Researcher: What surface does this nanobody cover?

Modeller: Two helical stretches and a proline-rich loop on a DUF294 nucleotidyltransferase-like domain-containing protein from Gammaproteobacteria. All structures and binding outcomes here are computed, not measured.

Researcher: The target sequence is: MVNEEATAHMIGSAMSGIGRSLTHRLLELAEQRLGPPPVPYCYMVLGSMARDEQLIVTDQDNALVLDNRFDPRIHDEYFLQLASFVSDGLAACGYSYCKGGIMASNAKWRQPLRVWRSYFTQWIEQPNPETLLNSSIFFDLSSAYGEAGLVESLKDLIAQKASSNPLFLAALARNALNRTPPLGFS

The starting nanobody, our initial template, is: QVQLVESGGGLVQAGGSLRLSCAASGFTVSNGFMAWYRQAPGKEREWVAAIWGIGGTTRYADSVKGRFTISRDNAKNTVYLQMNSLKPEDTAVYYCNVSLRLASGRNEQYWGQGTQVTVSA

Structure prediction before any mutation:
Amino acid sequence: MVNEEATAHMIGSAMSGIGRSLTHRLLELAEQRLGPPPVPYCYMVLGSMARDEQLIVTDQDNALVLDNRFDPRIHDEYFLQLASFVSDGLAACGYSYCKGGIMASNAKWRQPLRVWRSYFTQWIEQPNPETLLNSSIFFDLSSAYGEAGLVESLKDLIAQKASSNPLFLAALARNALNRTPPLGFS
Amino acid sequence: QVQLVESGGGLVQAGGSLRLSCAASGFTVSNGFMAWYRQAPGKEREWVAAIWGIGGTTRYADSVKGRFTISRDNAKNTVYLQMNSLKPEDTAVYYCNVSLRLASGRNEQYWGQGTQVTVSA
């Protein structure tokens, strides 16, 4: 089991590395086409790719954290074009569009830092089945491209809020206990 | 050094036209997110128009749509704002703005000093 977990982790890390490299290159190409962004941003990856656990090519899960100077009237079309270009490129490479719409091309997941901070605060402080689902998707977020400080600020908020919220911690512990035990581990 | 220099402002009667120019140096205008803003006395600065990308995608504020046209001339490294059917409420200082990614990887914004447009009744 420990050897199988190490092997699965190595394969998952290799597949996640491929996905991250494709994402990085697609964002470079998008910015070459569109020009530099009107405000700073960070493109983030979620779920198994963020945890370096992606064992097979699966649906893409991604989002954009935008600087708080973002104004949707002025700036949103740029970021929609960026996110759509990247999502289409990933789909062409076999990373299917997310059925649940967890993609930067969805305006709900393309927001300034202040809105993301509000999302995580609400999900952690008011746990219910829907907010726990969102937490399980977004909890292991990772920067893939851009201003990493935006995502690091979110990680800091998440850690701070989670450590002081017993209902949320209890729900996370219950979800962890439902995971399949490692094979061959005695 | 990134610089933006606006010109072409002035006094014009309502219904008239003006063309503003924003001469850019230190970067290529086709590689920037370029925008015009304006600020009337006692009011907040408001966005007017933007142009970006290789294809020159444009967007306009509702208050100027159909009357103003943003464009660029890559050979002259200049962005223009053609203002037609001008109204007294278009009176403002007009600013050129660019957002760029520097060699360091940081995203930075730059502003010109502005050009005055006055529309008389």
């Amino acid at each position: 089991m420990v050897n199988e977990e190490a092997t699965a982790h190595m394969i998952g890390s290799a597949m996640s590395g491929i996905g991250r490299s494709l994402t990085h290159r697609l964002l470079e190409l998008a910015e070459q086409r569109l020009g530099p962004p009107p405000v700073p941003y960070c493109y983030m990856v979620l779920g198994s790719m963020a945890r370096d656990e992606q064992l097979i090519v699966t649906d893409q899960d991604n989002a954009l954290v935008l600087d708080n100077r973002f104004d949707p009237r002025i700036h949103d079309e740029y970021f929609l074009q960026l996110a759509s270009f990247v999502s289409d490129g990933l789909a062409a490479c076999g990373y299917s569009y997310c059925k649940g719409g967890i993609m930067a091309s969805n305006a709900k997941w393309r927001q300034p830092l202040r809105v993301w901070r509000s999302y995580f605060t609400q999900w952690i402080e008011q746990p219910n089945p829907e907010t726990l689902l969102n937490s399980s998707i977004f909890f292991d977020l990772s920067s893939a491209y851009g201003e990493a400080g935006l995502v690091e600020s979110l990680k800091d908020l998440i850690a701070q809020k989670a450590s002081s919220n017993p209902l949320f911690l209890a729900a996370l512990a219950r979800n962890a206990l439902n995971r399949t035990p490692p094979l061959g581990f005695s | 050094q990134v610089q933006l220099v606006e010109s072409g402002g002035g006094l014009v009667q309502a219904g008239g036209s003006l063309r503003l120019s924003c001469a850019a140096s230190g970067f290529t205008v086709s590689n920037g997110f370029m925008a015009w803003y304006r600020q009337a006395p006692g009011k907040e600065r408001e966005w007017v128009a933007a142009i970006w990308g290789i294809g020159g995608t444009t967007r306009y504020a509702d208050s100027v749509k159909g009357r103003f046209t943003i464009s660029r001339d890559n050979a002259k490294n200049t962005v223009y704002l053609q203002m037609n059917s001008l109204k007294p409420e278009d009176t403002a200082v007009y600013y050129c703005n660019v957002s760029l990614r520097l060699a360091s990887g940081r995203n930075e914004q730059y502003w010109g000093q502005g050009t005055q447009v006055t529309v008389s009744a």

Numbering runs sequentially along each chain, and the template is always the best design so far. What does Trp52Gln/Gly53Ile do?

Modeller: In the binder's CDR2, Trp52 rests against target Glu77 and Tyr78 and hydrogen-bonds to Gln81, while Gly53 shares a backbone hydrogen bond with target Leu34. The variant underperforms badly in silico, with no reliable pose. Either change could be responsible.

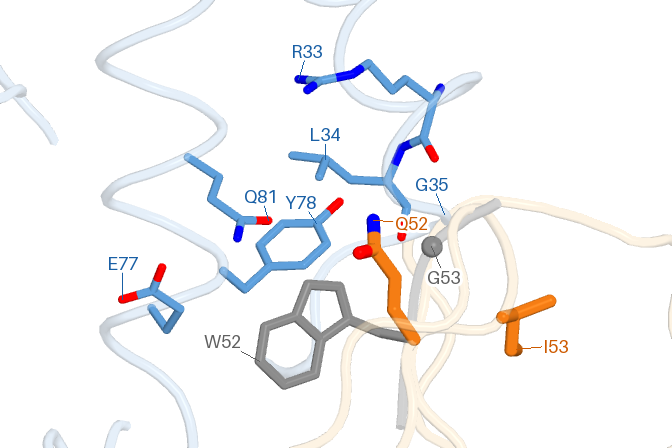
Trp52Gln/Gly53Ile overlaid on the template's pose, with old side chains gray, new ones orange and target residues, including Leu34 and Tyr78, blue. Only one of the repeated predictions is pictured each time, with dashes for its possible hydrogen bonds; the description keeps to bonds found in a majority of the models.

Researcher: And Ser99Leu/Asn107Leu, in CDR3?

Modeller: Both original residues hydrogen-bond to the target loop's backbone, Ser99 at Pro38 and Asn107 at Pro37, and they touch Pro38 and Pro40 respectively. The pair is predicted to weaken binding greatly. No dependable pose emerges to show why.

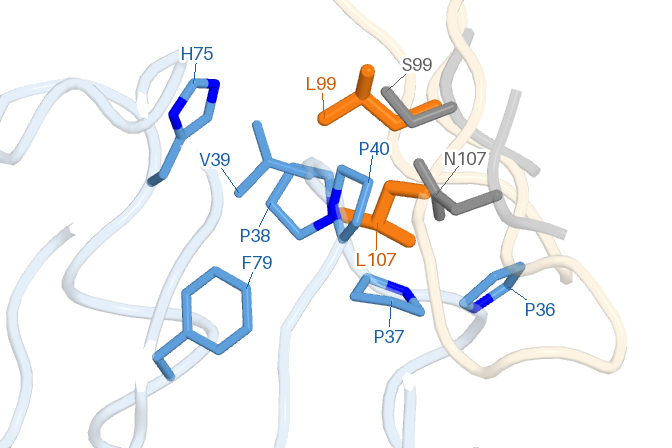
Ser99Leu/Asn107Leu overlaid on the template's pose, along target Pro36 to Pro40.

Researcher: What about Gly53Ser/Asn107Ser?

Modeller: This alters the residues bonded to the backbone of target Leu34 and Pro37. The modelled interface deteriorates severely. The binder's placement becomes uncertain, and the two effects cannot be separated.

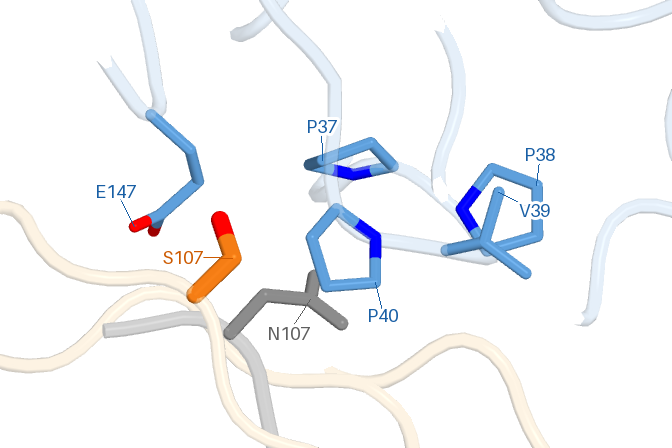
Asn107Ser beside target Pro37 to Pro40.

Researcher: Trp52Met, alone?

Modeller: It removes the ring lying against target Glu77 and Tyr78, and is expected to reduce affinity sharply. There is no trustworthy pose, but a flexible chain may substitute poorly for a flat aromatic face.

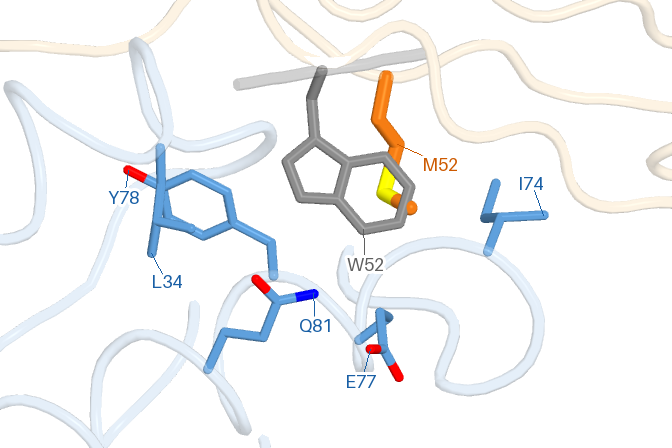
Trp52Met with target Glu77, Tyr78 and Gln81.

Researcher: How does Ile54Lys/Asn107Val fare?

Modeller: Binder Ile54 leans on target Arg33 and shares a backbone bond with it; Asn107 bonds to target Pro37. This variant far outperforms the template in silico and replaces it. Lys54 keeps the backbone bond, Val107 nestles against target Pro37, Val39 and Pro40, and binder Arg101 also reaches Pro37. Valine plausibly suits this nonpolar loop, though neither change can be credited alone.

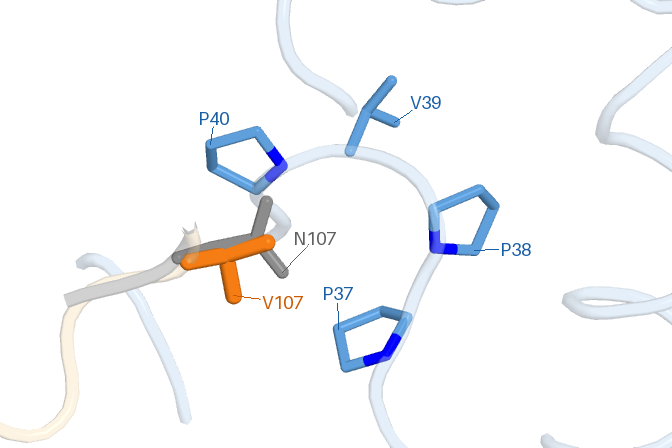
Asn107Val with target Pro37, Val39 and Pro40.

Researcher: What about Phe33Leu, in CDR1?

Modeller: Binder Phe33 sits among target Pro38, His75 and Tyr78. With leucine, the modelled interface deteriorates drastically, leaving no convincing pose. Those target rings probably favor a broad aromatic partner.

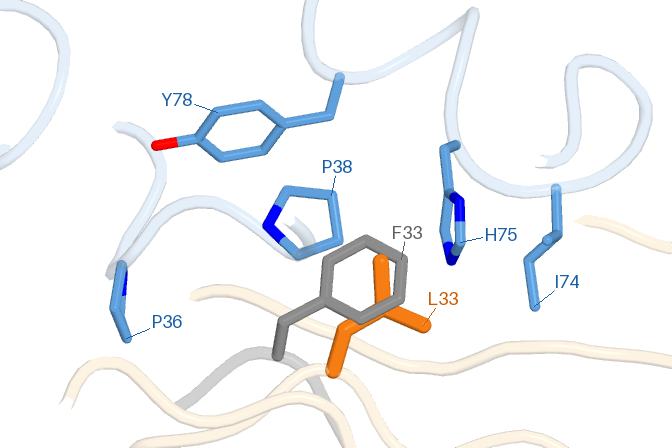
Phe33Leu among target Pro38, His75 and Tyr78.

Researcher: And Gly53Thr?

Modeller: Glycine contributes its backbone bond to target Leu34. Threonine is predicted to weaken binding. It touches Leu34 without that bond, and the hydrogen bonds from binder Trp52 to target Gln81 and binder Lys54 to target Arg33 also disappear. The added side chain seems to displace CDR2.

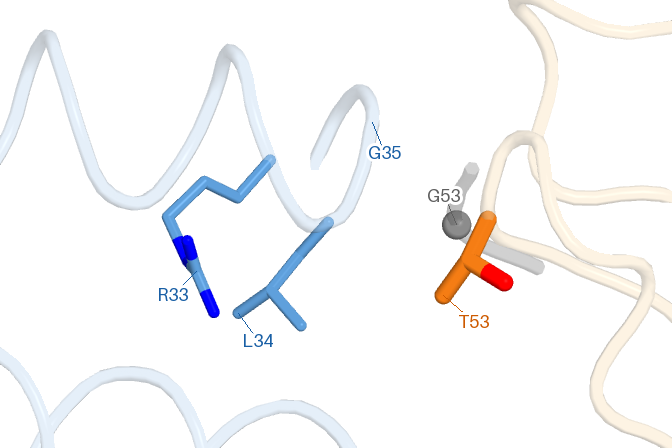
Gly53Thr beside target Arg33, Leu34 and Gly35.

Researcher: What happens with Phe33Asn/Ser99Asn?

Modeller: Both original residues contact target Pro38, with the phenylalanine also meeting His75 and Tyr78. The variant underperforms heavily in silico. Binder Asn99 preserves serine's contacts, while Asn33 keeps target Pro38 and bonds to Pro36's backbone but leaves His75 and Tyr78. Binder Tyr37 and Arg101 lose contact with target Ile74 and Pro37 respectively, and Trp52 loses its Gln81 bond. The missing ring is a plausible cause, though not isolated here.

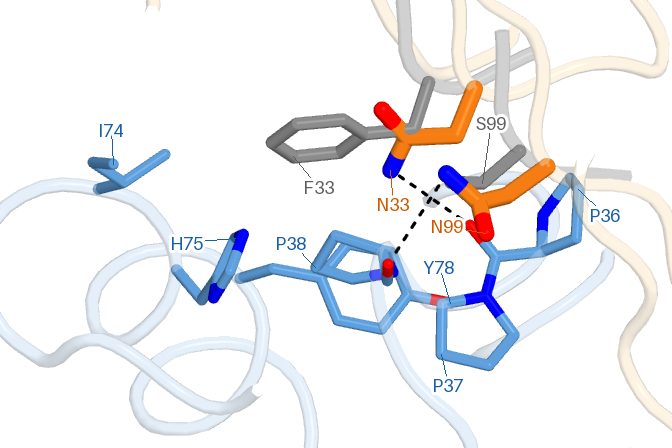
Phe33Asn/Ser99Asn with target Pro36, Pro38, His75 and Tyr78.

Researcher: And Trp52Phe?

Modeller: Tryptophan provides packing against target Glu77 and Tyr78, plus the Gln81 hydrogen bond. Phenylalanine is expected to enhance affinity, and it joins the template. The packing survives without that bond; binder Trp47 gains contact with target Arg73, while binder Arg59 loses its salt bridge to Glu77. An aromatic face apparently matters more here than those polar links.

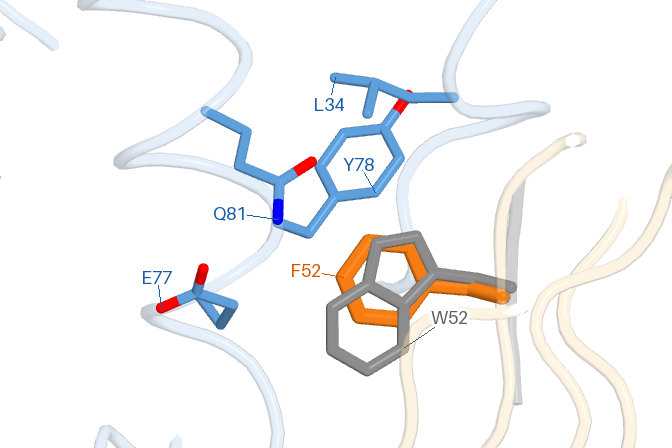
Trp52Phe with target Glu77, Tyr78 and Gln81.

Researcher: What does Gly53Glu do?

Modeller: It puts a charged side chain on the residue bonded to target Leu34. The modelled interface deteriorates greatly. Glutamate keeps the bond and adds packing against Leu34, so the contacts do not explain the loss.

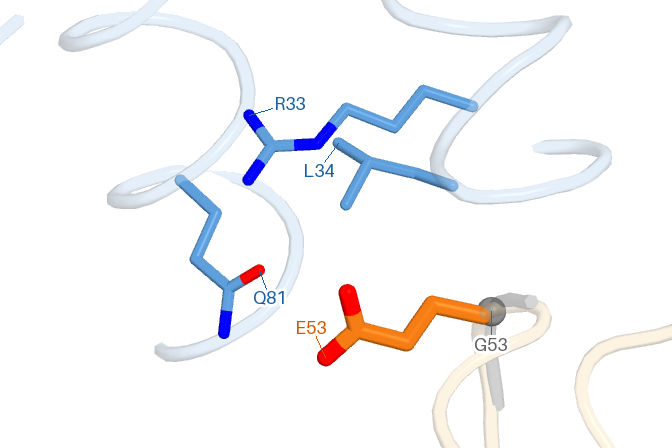
Gly53Glu near target Arg33, Leu34 and Gln81.

Researcher: How about Phe52Leu?

Modeller: The template's ring lies against target Glu77 and Tyr78. Leucine is predicted to weaken binding substantially. It holds only Tyr78, and binder Lys54 loses its backbone bond to target Arg33. As with methionine, hydrophobicity alone seems insufficient.

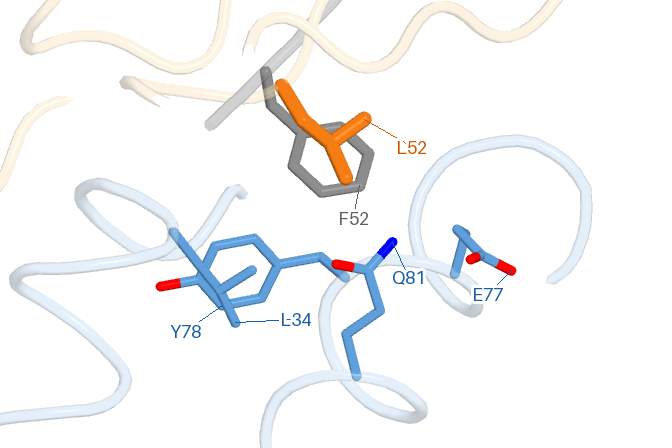
Phe52Leu beside target Glu77 and Tyr78.

Researcher: And Gly53Thr, now that the template carries Phe52?

Modeller: Glycine still bonds to target Leu34 in this template. In silico, the variant underperforms by a wide margin. Threonine only grazes Leu34, the bond from binder Lys54 to target Arg33 breaks, and binder Arg59 trades target Glu77 for a bond to Arg73's backbone. Again, CDR2 appears to shift.

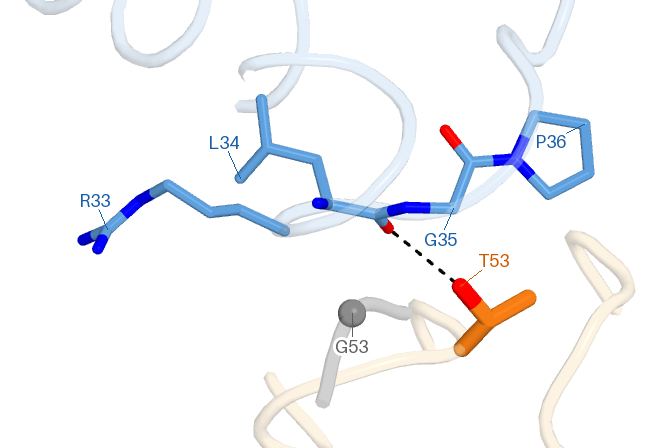
Gly53Thr along target Arg33 to Pro36.

Researcher: What about Gly32Pro/Val107Tyr?

Modeller: Binder Gly32 just brushes target Pro36, and Val107 covers target Pro37, Val39 and Pro40. The modelled interface improves, making this the template. Pro32 remains peripheral, while Tyr107 spans target Pro37, Pro40 and Glu147. Binder Val29 gains target Pro36, and Phe52 gains target Leu34 and Gln81, although Ser99 loses its hydrogen bond and Arg101 its Pro37 contact. Tyrosine may offer the prolines a broader face, and proline may stiffen CDR1; their shares are unknown.

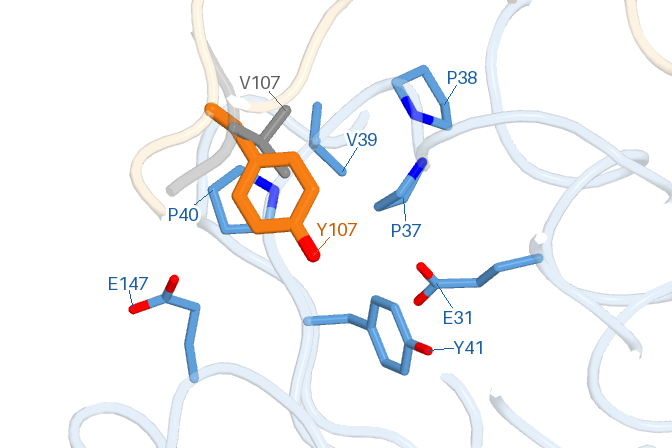
Val107Tyr with target Pro37, Pro40 and Glu147.

Researcher: And Gly53Ser/Leu100Trp?

Modeller: Gly53 bonds to target Leu34, and binder Leu100 scarcely reaches target Pro36. Together the changes are expected to reduce affinity. Serine keeps the bond and touches Leu34, and tryptophan settles against Pro36, but binder Thr57 loses its hydrogen bond to target Gln81. Crowding at position 53 could contribute, though either change may be at fault.

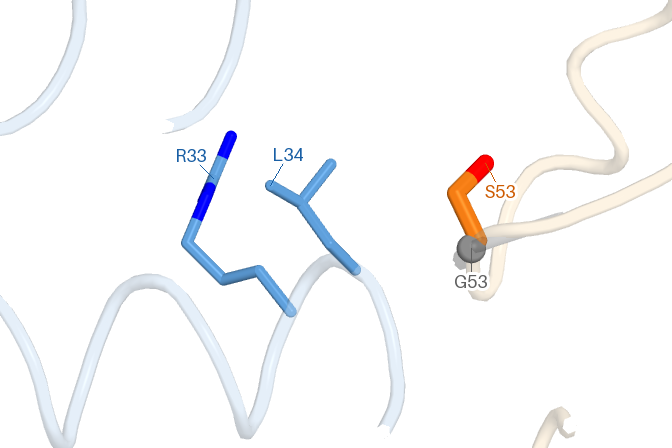
Gly53Ser beside target Arg33 and Leu34.

Researcher: What does Gly53Asp do?

Modeller: It adds a short acidic side chain at that backbone link to target Leu34, and is predicted to weaken binding severely. No reliable pose remains. This close approach may require glycine's small size or backbone freedom.

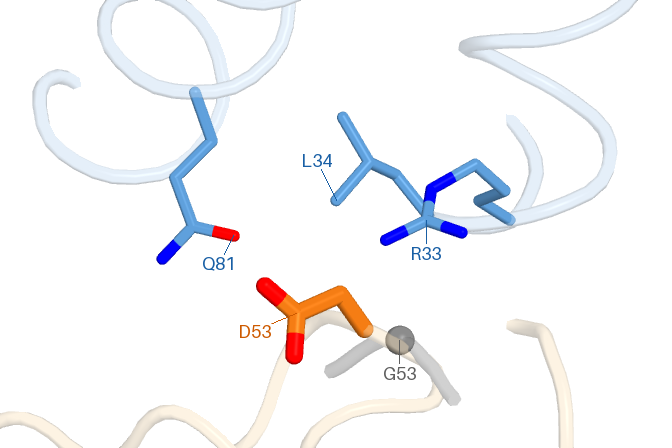
Gly53Asp overlaid on the template's pose, near target Arg33, Leu34 and Gln81.

Researcher: Which design is best overall?

Modeller: The one carrying Gly32Pro/Trp52Phe/Ile54Lys/Asn107Tyr. It far outperforms the starting nanobody in silico, with a confidently predicted interface.

Its sequence is: QVQLVESGGGLVQAGGSLRLSCAASGFTVSNPFMAWYRQAPGKEREWVAAIFGKGGTTRYADSVKGRFTISRDNAKNTVYLQMNSLKPEDTAVYYCNVSLRLASGRYEQYWGQGTQVTVSA

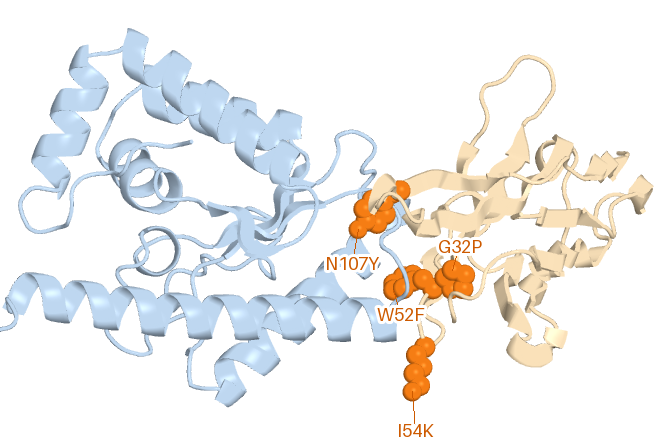
The final complex, with the target pale blue, the binder pale orange and side chains differing from the start as orange spheres.

Researcher: So what does this target want from a binder?

Modeller: The predictions favor aromatic rings at binder positions 33 and 52, both meeting target Tyr78, with phenylalanine preferred to tryptophan at 52. They favor glycine at 53, where CDR2 bonds backbone to backbone with target Arg33 and Leu34. At 107, they lean toward a side chain that covers the target's prolines, valine or tyrosine, though these arrive alongside Lys54 and Pro32 respectively. Around that core, the modelled interface has binder Arg101 salt-bridged to target Glu31, and binder Thr57 and Gln109 hydrogen-bonded to target Gln81 and Pro38, none of them tested by a change. The predictions argue against nonaromatic residues at 33 or 52, paired leucines at 99 and 107, and adding a side chain at 53, even when it makes an extra contact.